Scientist: The target is a phage P1-related protein from Bacillota: MCKCPKLEKIVELNDYNGNFEKYNDYLYEIFLRDLYNNKLYYNNKSIALRRYPEFNGKQDAFYHLTCKFFENNSDERLPDLRRCERLHWIKPGIETNHIAECGKKCFFIYEKNIRGKNKVHMLNVEDRYLIVLEERKDYYLLSTAFYIDNDKTLERKMKDYNRYVNS

The starting nanobody, numbered sequentially along its chain, is: QVQLVESGGRLVQTGGSLRLSCAASGDTFSIAFVGWFRQAPGKEREFVAAIFLIDGYTYYADSVAGRFTISRDNAKNTVALQMNSLKPEDTAIYYCAAILAKHFYKGDYYWGQGTQVTVSS

Predicted complex (target, then binder):
């Protein structure tokens, strides 16, 4: 199994010499460029991002894509470096016709109903990356995107995929 | 509001090992990140290693990866830097730095006073 060529090298805090302010500026530019100002599409529906509540003038979705869990009324936002390092993977992960352009099925795509909401899961096994969209009537909501650091979790996601394709 | 005190810096021979410690006091509950930086004479301060306290994720500069290990002791409110296979180019003043969770995106660091590490040939 070879890596997806569209998932380029991760961009680390070390690339910014440990400077979190500069790294955060980079992350926000990627968020605006790839996700917020230039809409993505899946199944001919747009992918929306949650704007409110804002924090420090930035959209709620930015923090959910770059931070660990936080309460909306808190002034604490702790980065999830694994999410931050891979933020630039979301756009090419979703928008590329991987079979045609990468020569292989880079993402295993399956749907699962969670608490009455249909969730589209886009799983890259080799790079352990998961993108989750929540289906709405006329659009998708980008729910989360993260690195899977636990082998049991990755195995469970693959079992979910196998169940989906065999059902 | 947060005070950081480094200790453990001394003279060691090339190939030797040294353990630095950073003790935090004051309002330590909101510290999100602790890092080690170093500055050699005539050079800019550079990043060495960091640990995120909520999940223990560690991060290293390329120049020290595989040789240095950052760790923490929650019971003692300390963060340590184990330095192995030391080289003369590791000679520097080593600083501990911390960022509070609510100051994180402003990049405001609390700094210790520094501890001298000298690696002789």
């Amino acid at each position: 199994m070879c890596k997806c060529p569209k998932l380029e090298k991760i961009v680390e805090l070390n690339d910014y010499n440990g400077n979190f302010e500069k790294y955060n500026d980079y992350l926000y530019e990627i968020f605006l460029r790839d996700l917020y100002n230039n809409k993505l599409y899946y199944n001919n529906k747009s992918i929306a991002l949650r704007r409110y509540p804002e924090f420090n003038g930035k959209q709620d979705a930015f923090y959910h894509l770059t931070c660990k869990f936080f309460e909306n009324n808190s002034d604490e936002r702790l980065p999830d470096l694994r999410r931050c390092e891979r933020l630039h993977w979301i756009k090419p992960g979703i928008e590329t016709n991987h079979i045609a352009e990468c020569g292989k099925k880079c993402f295993f795509i399956y749907e699962k109903n969670i608490r009455g909401k249909n969730k589209v899961h886009m799983l890259n096994v080799e790079d352990r990356y998961l993108i989750v969209l929540e289906e709405r009537k006329d659009y998708y909501l980008l729910s989360t995107a993260f690195y899977i650091d636990n082998d049991k979790t990755l195995e469970r996601k693959m079992k979910d995929y196998n169940r989906y394709v065999n059902s | 509001q947060v005070q950081l005190v480094e200790s453990g810096g001394r003279l060691v021979q090339t190939g030797g090992s040294l353990r630095l410690s950073c003790a935090a006091s004051g309002d330590t509950f909101s510290i999100a990140f602790v890092g080690w930086f170093r500055q050699a004479p005539g050079k800019e301060r550079e990043f060495v290693a960091a640990i995120f306290l909520i999940d223990g994720y560690t991060y290293y500069a390329d120049s020290v990866a595989g040789r240095f290990t950052i760790s923490r002791d929650n019971a003692k409110n300390t963060v340590a830097l184990q330095m192995n296979s030391l080289k003369p180019e590791d000679t520097a003043i080593y600083y501990c730095a911390a960022i509070l969770a609510k100051h994180f995106y402003k990049g405001d660091y609390y700094w210790g006073q520094g501890t001298q590490v000298t690696v002789s040939s």

Colleague: All structures and binding changes here are computed, not measured in the lab.

Scientist: Do the binder edits Tyr57Ser and Phe104Gln damage the interface?

Colleague: Yes, predicted binding suffers. In the starting design, Tyr57 in CDR2 rests against the target's Arg82, and Phe104 in CDR3 against its Phe20 and Pro79. With both rings replaced by smaller polar groups, no reliable pose emerges. Lost packing is a plausible cause, but either edit could be responsible.

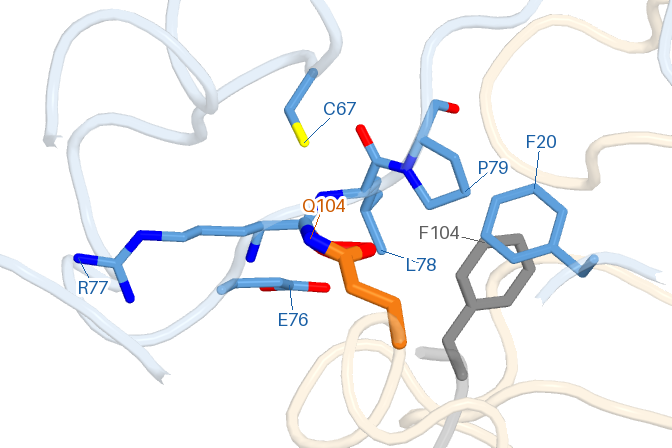
Phe104Gln near target Phe20 and Pro79, with the old side chain gray, the new one orange and target residues blue. Each close-up shows one of several predicted models, with close polar atoms joined by dashes; the discussion ignores those that don't recur across predictions.

Scientist: Does it bind better with Ala101Lys and Phe104Ile?

Colleague: Yes, better in the prediction, so this becomes the working design. Both sit in CDR3. Ile104 keeps the greasy contact with target Phe20 and Pro79, while the longer Lys101 stays on Leu78 and trades Glu76 for Asn73. Elsewhere, the backbone of binder Tyr60 gains a hydrogen bond to target Asn14, though binder Asp55 loses its salt bridge to Lys68. The edits' contributions can't be separated.

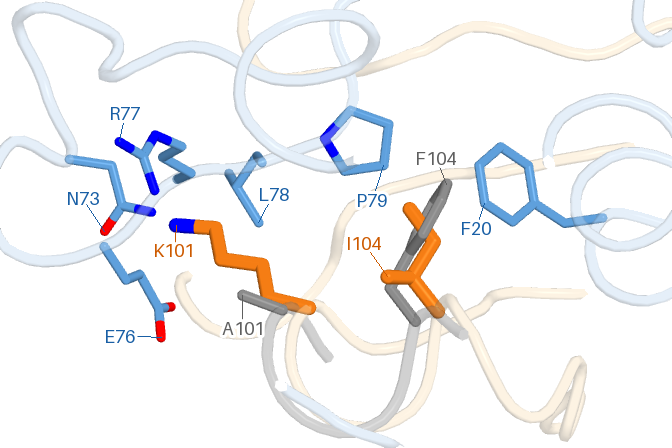
Phe104Ile and Ala101Lys with target Phe20, Asn73, Leu78 and Pro79.

Scientist: What happens if we go with Tyr57Ser alone?

Colleague: Modelled binding gets weaker. In the working design, Tyr57 lies against target Leu81 and Arg82 and hydrogen-bonds to Glu85. Serine makes no lasting contact, even as other binder residues gain some. It retains a hydroxyl, so the ring's reach and surface are probably what matter.

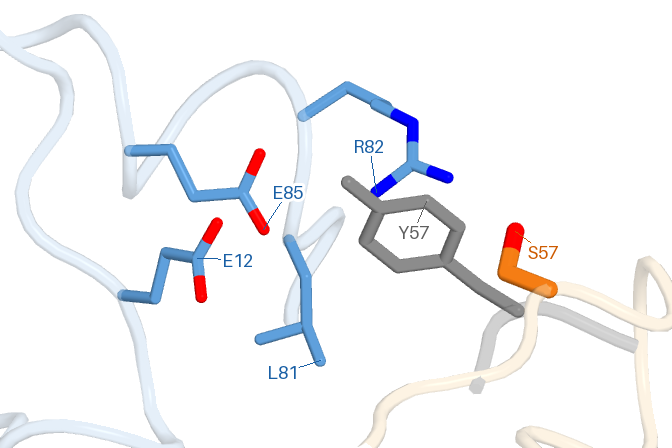
Tyr57Ser with target Leu81, Arg82 and Glu85.

Scientist: Are Phe33Leu and Gly107Asn harmful or helpful?

Colleague: Harmful, the predictions suggest. Phe33 in CDR1 meets a hydrophobic patch of target Leu13, Phe20 and Leu81, whereas leucine only grazes Leu13. In CDR3, Gly107 just brushes target Glu21, while asparagine hydrogen-bonds to Asn19 and the Phe20 backbone. Those bonds may not repay the lost packing.

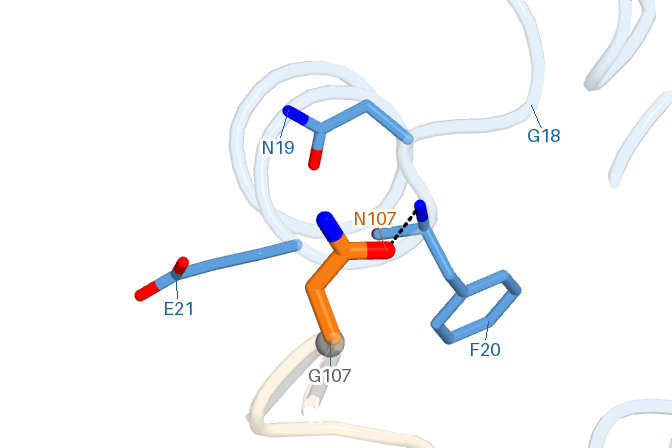
Gly107Asn with target Asn19, Phe20 and Glu21.

Scientist: Can you tell me whether Phe52Tyr and Tyr109Arg hurt the interface?

Colleague: No, they are expected to benefit binding, and both join the working design. Phe52 in CDR2 touches target Phe70 and Leu81. Tyrosine sits against Pro79 and Leu81 and hydrogen-bonds to the Pro79 backbone, which suits a ring bearing a hydroxyl. In CDR3, Arg109 gives up tyrosine's bond to the target's Gly18 backbone and finds no steady partner. The contacts point toward Tyr52, but this step doesn't isolate it.

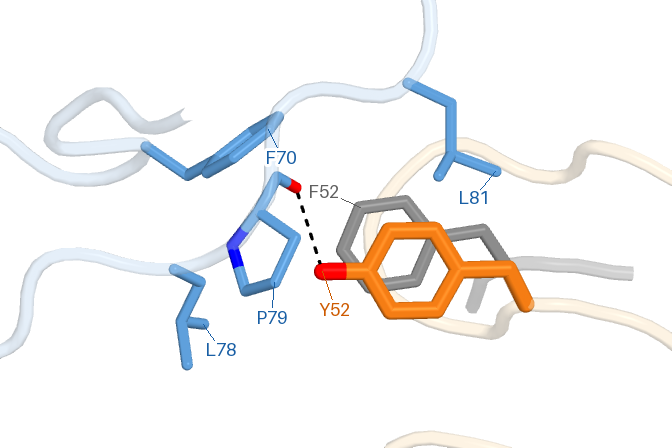
Phe52Tyr with target Phe70, Pro79 and Leu81.

Scientist: Is binding better with Ile104Leu and Tyr105Ile?

Colleague: No, it is predicted to be far worse. Leu104 still meets target Phe20 and Pro79. But Tyr105 in CDR3 spans the target's Phe20, Asn24 and Tyr63, and isoleucine reaches only Tyr63. Losing the broad ring is the likelier cause.

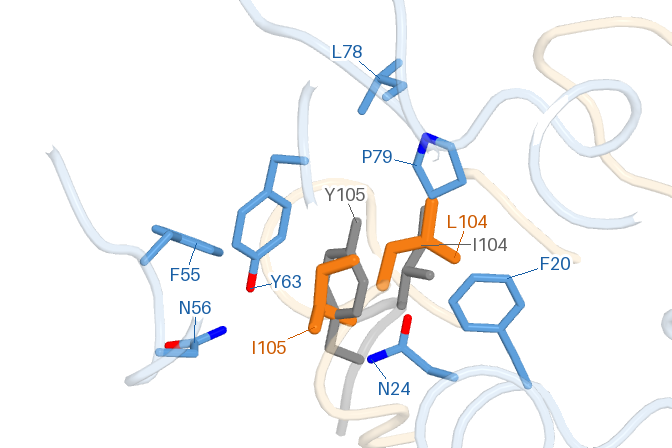
Tyr105Ile and Ile104Leu with target Phe20, Asn24, Tyr63 and Pro79.

Scientist: What happens with Tyr52His and Tyr105Pro?

Colleague: Computed binding gets much weaker, with no dependable pose. Histidine may be too short for Tyr52's bond to the target's Pro79 backbone. Proline constrains the loop and offers little surface to replace Tyr105 against target Phe20, Asn24 and Tyr63.

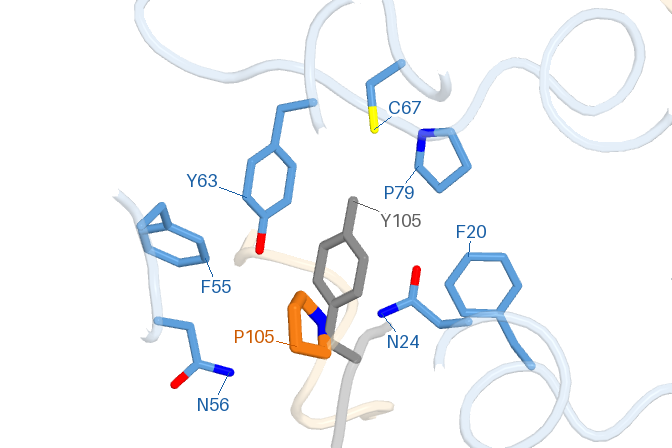
Tyr105Pro with target Phe20, Asn24 and Tyr63.

Scientist: Do Tyr52Ser and Ile54Gly help or harm?

Colleague: They do great harm in the prediction, which can't place the binder convincingly. In the working design, these CDR2 residues cover adjoining target surface: Tyr52 on Pro79 and Leu81, Ile54 on Phe70 and Leu78. Shrinking both presumably removes too much hydrophobic contact.

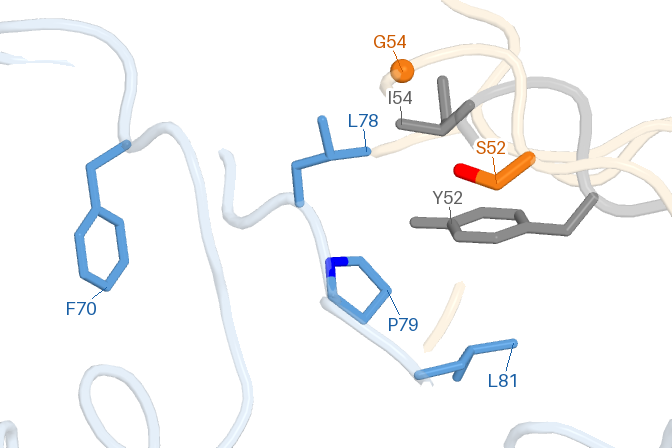
Tyr52Ser and Ile54Gly with target Phe70, Leu78, Pro79 and Leu81.

Scientist: Would Tyr105His and Lys106Phe damage the interface?

Colleague: Yes, predicted binding suffers badly. His105 keeps target Tyr63 but leaves Phe20 and Asn24 for Phe55, Arg77 and Pro79, adding hydrogen bonds to Asn56 and Arg77. Next door, Lys106 hardly touches target Glu21, while phenylalanine settles on Phe55 and Asn56. Binder Ile54 loses target Phe70, and Tyr57 loses a bond to Glu12, but with so many gains the contacts don't explain the large drop.

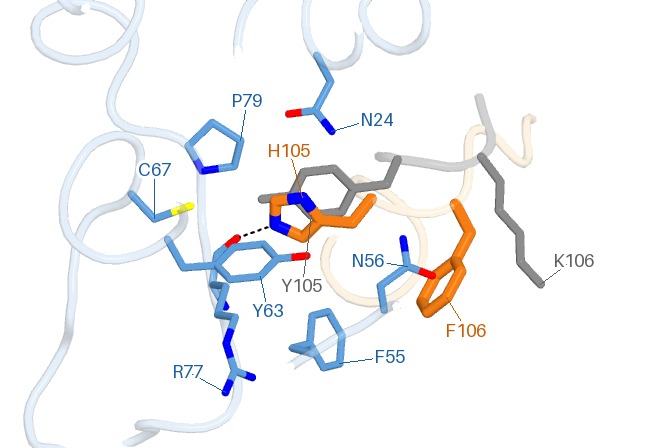
Tyr105His and Lys106Phe with target Phe55, Asn56, Tyr63 and Arg77.

Scientist: Does it bind better with Ile54Met and Tyr105Pro?

Colleague: No, far worse as modelled, and without a trustworthy pose. Methionine is hydrophobic and might replace Ile54 against target Phe70 and Leu78. Proline again removes the ring that meets target Phe20, Asn24 and Tyr63. That makes it the main suspect, although it is never tried alone.

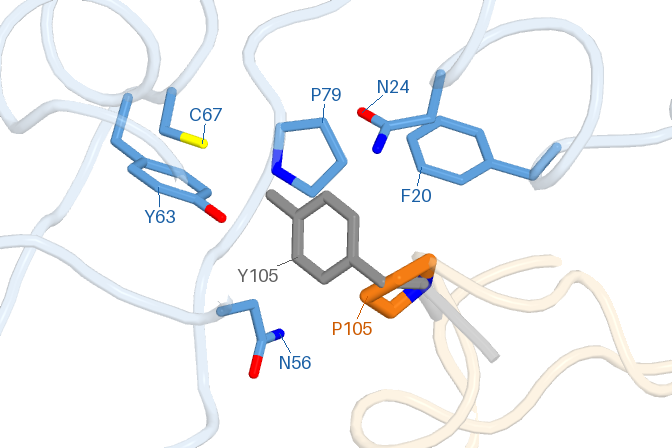
Tyr105Pro with target Phe20, Asn24, Tyr63 and Pro79.

Scientist: What if we go with Ile104Lys?

Colleague: Predicted binding gets much weaker, and no credible pose is found. Here a single edit is responsible. Ile104 sits against the target's nonpolar Phe20 and Pro79, where a charged amine would probably shed water without gaining a partner.

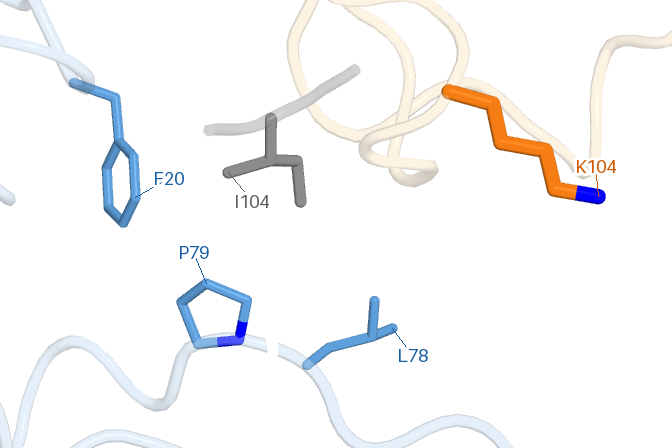
Ile104Lys laid onto the earlier design's pose, with target Phe20, Leu78 and Pro79.

Scientist: Are Tyr59Trp and Tyr105Arg harmful or helpful?

Colleague: Very harmful, going by the predictions. Tyr59 in CDR2 touches target Leu13, Asn14 and Gly18, and the bulkier tryptophan loses Gly18. Arg105 keeps target Phe20 but loses Asn24 and Tyr63. Both may fit less closely than the tyrosines they replace.

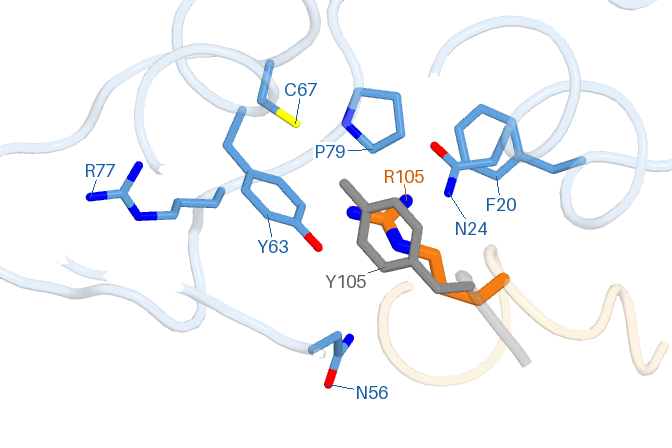
Tyr105Arg with target Phe20, Asn24 and Tyr63.

Scientist: Does Tyr59Phe damage the interface?

Colleague: No, it is predicted to benefit binding, and it enters the working design. Phe59 keeps target Leu13, Asn14 and Gly18 and adds Leu81, while binder Tyr105 picks up target Phe55. Tyr59 shows no hydrogen bond to the target, so dropping its hydroxyl probably costs little and lets the ring nestle against the leucines.

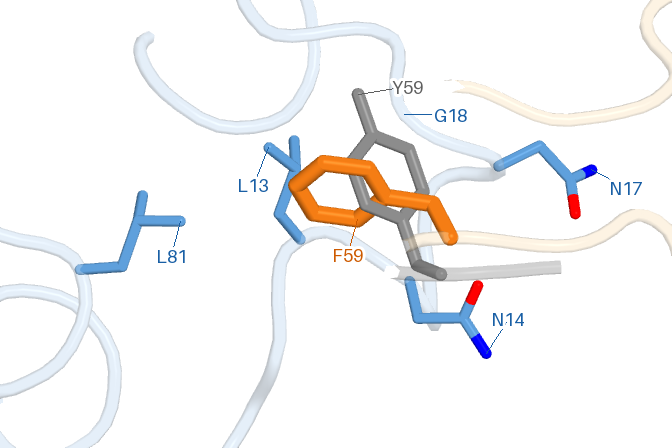
Tyr59Phe with target Leu13, Asn14, Gly18 and Leu81.

Scientist: Is binding better with Phe59Tyr and Ile104Val?

Colleague: No, worse in the model. Restoring the hydroxyl at 59 loses target Leu81, consistent with the previous step. The smaller Val104 still touches target Phe20 and Pro79. The reversal could account for the decline, so valine's own effect is unclear.

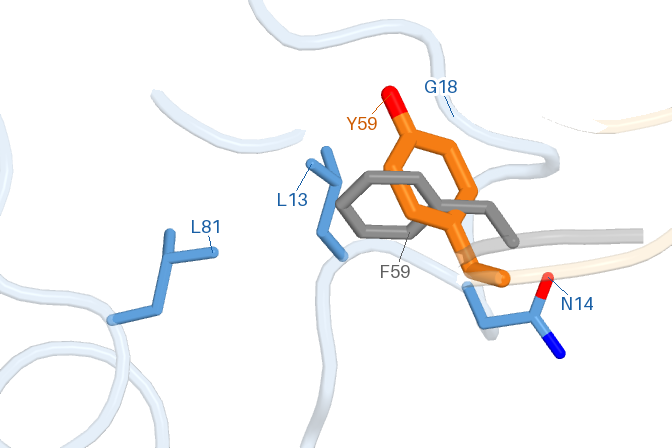
Phe59Tyr with target Leu13, Asn14, Gly18 and Leu81.

Scientist: What happens with Tyr52Val and Asp55His?

Colleague: Expected binding gets much weaker, and the pose becomes uncertain. Valine can't supply Tyr52's hydrogen bond to the target's Pro79 backbone. Asp55 in CDR2 now forms a salt bridge with target Arg82, and histidine lacks the negative charge. Either loss could matter.

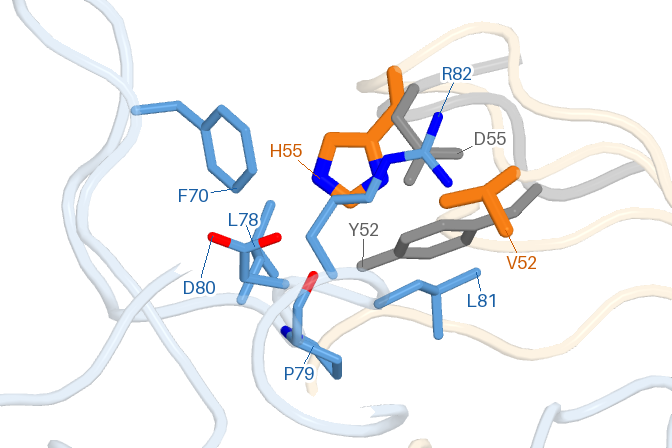
Asp55His and Tyr52Val with target Pro79, Leu81 and Arg82.

Scientist: Do Phe33Leu and Tyr105Ser harm or help?

Colleague: They harm predicted binding greatly. Position 33 swaps target Leu13 for Phe20. Tyr105 covers the target's Phe20, Asn24, Phe55 and Tyr63, whereas serine only skims Glu21 and Asn56. That lost surface looks the larger cost, though Phe33Leu also appears in an earlier, weaker variant.

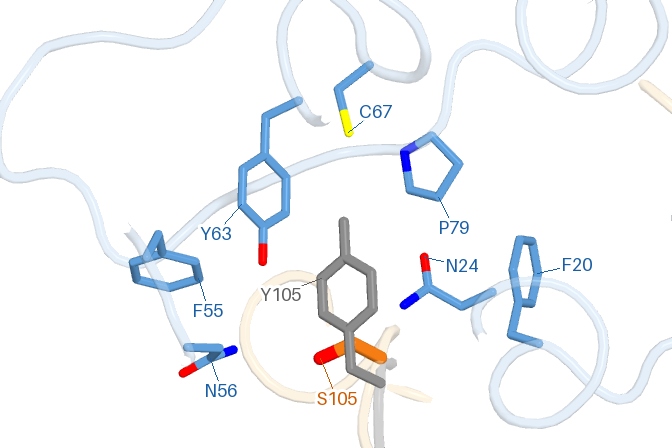
Tyr105Ser with target Phe20, Asn24, Phe55 and Tyr63.

Scientist: Which design is best overall?

Colleague: The working design, carrying Phe52Tyr, Tyr59Phe, Ala101Lys, Phe104Ile and Tyr109Arg. It is predicted to bind far better than the start, with moderate confidence in the modelled interface.

Its sequence is: QVQLVESGGRLVQTGGSLRLSCAASGDTFSIAFVGWFRQAPGKEREFVAAIYLIDGYTFYADSVAGRFTISRDNAKNTVALQMNSLKPEDTAIYYCAAILKKHIYKGDRYWGQGTQVTVSS

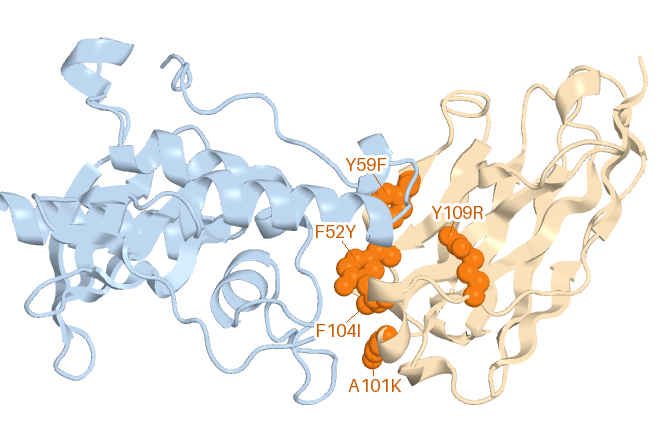
The whole final complex, with the target pale blue, the binder pale orange and side chains that differ from the start as orange spheres.

Scientist: So what does this target want from a binder?

Colleague: The predictions favor hydrophobic packing supported by a few polar links. In CDR3, they favor isoleucine at 104 against target Phe20 and Pro79, and tyrosine at 105 across Phe20, Asn24, Phe55 and Tyr63. Binder Lys101 adds packing on Leu78 and a hydrogen bond to Asn73.

In CDR2, they favor tyrosine at 52 to bond with the target's Pro79 backbone, tyrosine at 57 to reach Glu12 and Leu81, and phenylalanine at 59 between Leu13 and Leu81. The best design also keeps hydrophobic Ile54 on target Phe70 and Leu78, acidic Asp55 opposite Arg82, and CDR1's Phe33 on Leu13.

Single edits argue against lysine at 104, serine at 57 and the extra hydroxyl at 59. Replacing Tyr52 or Tyr105 also looks best avoided: every such variant is predicted to bind far worse, though each carries a second edit.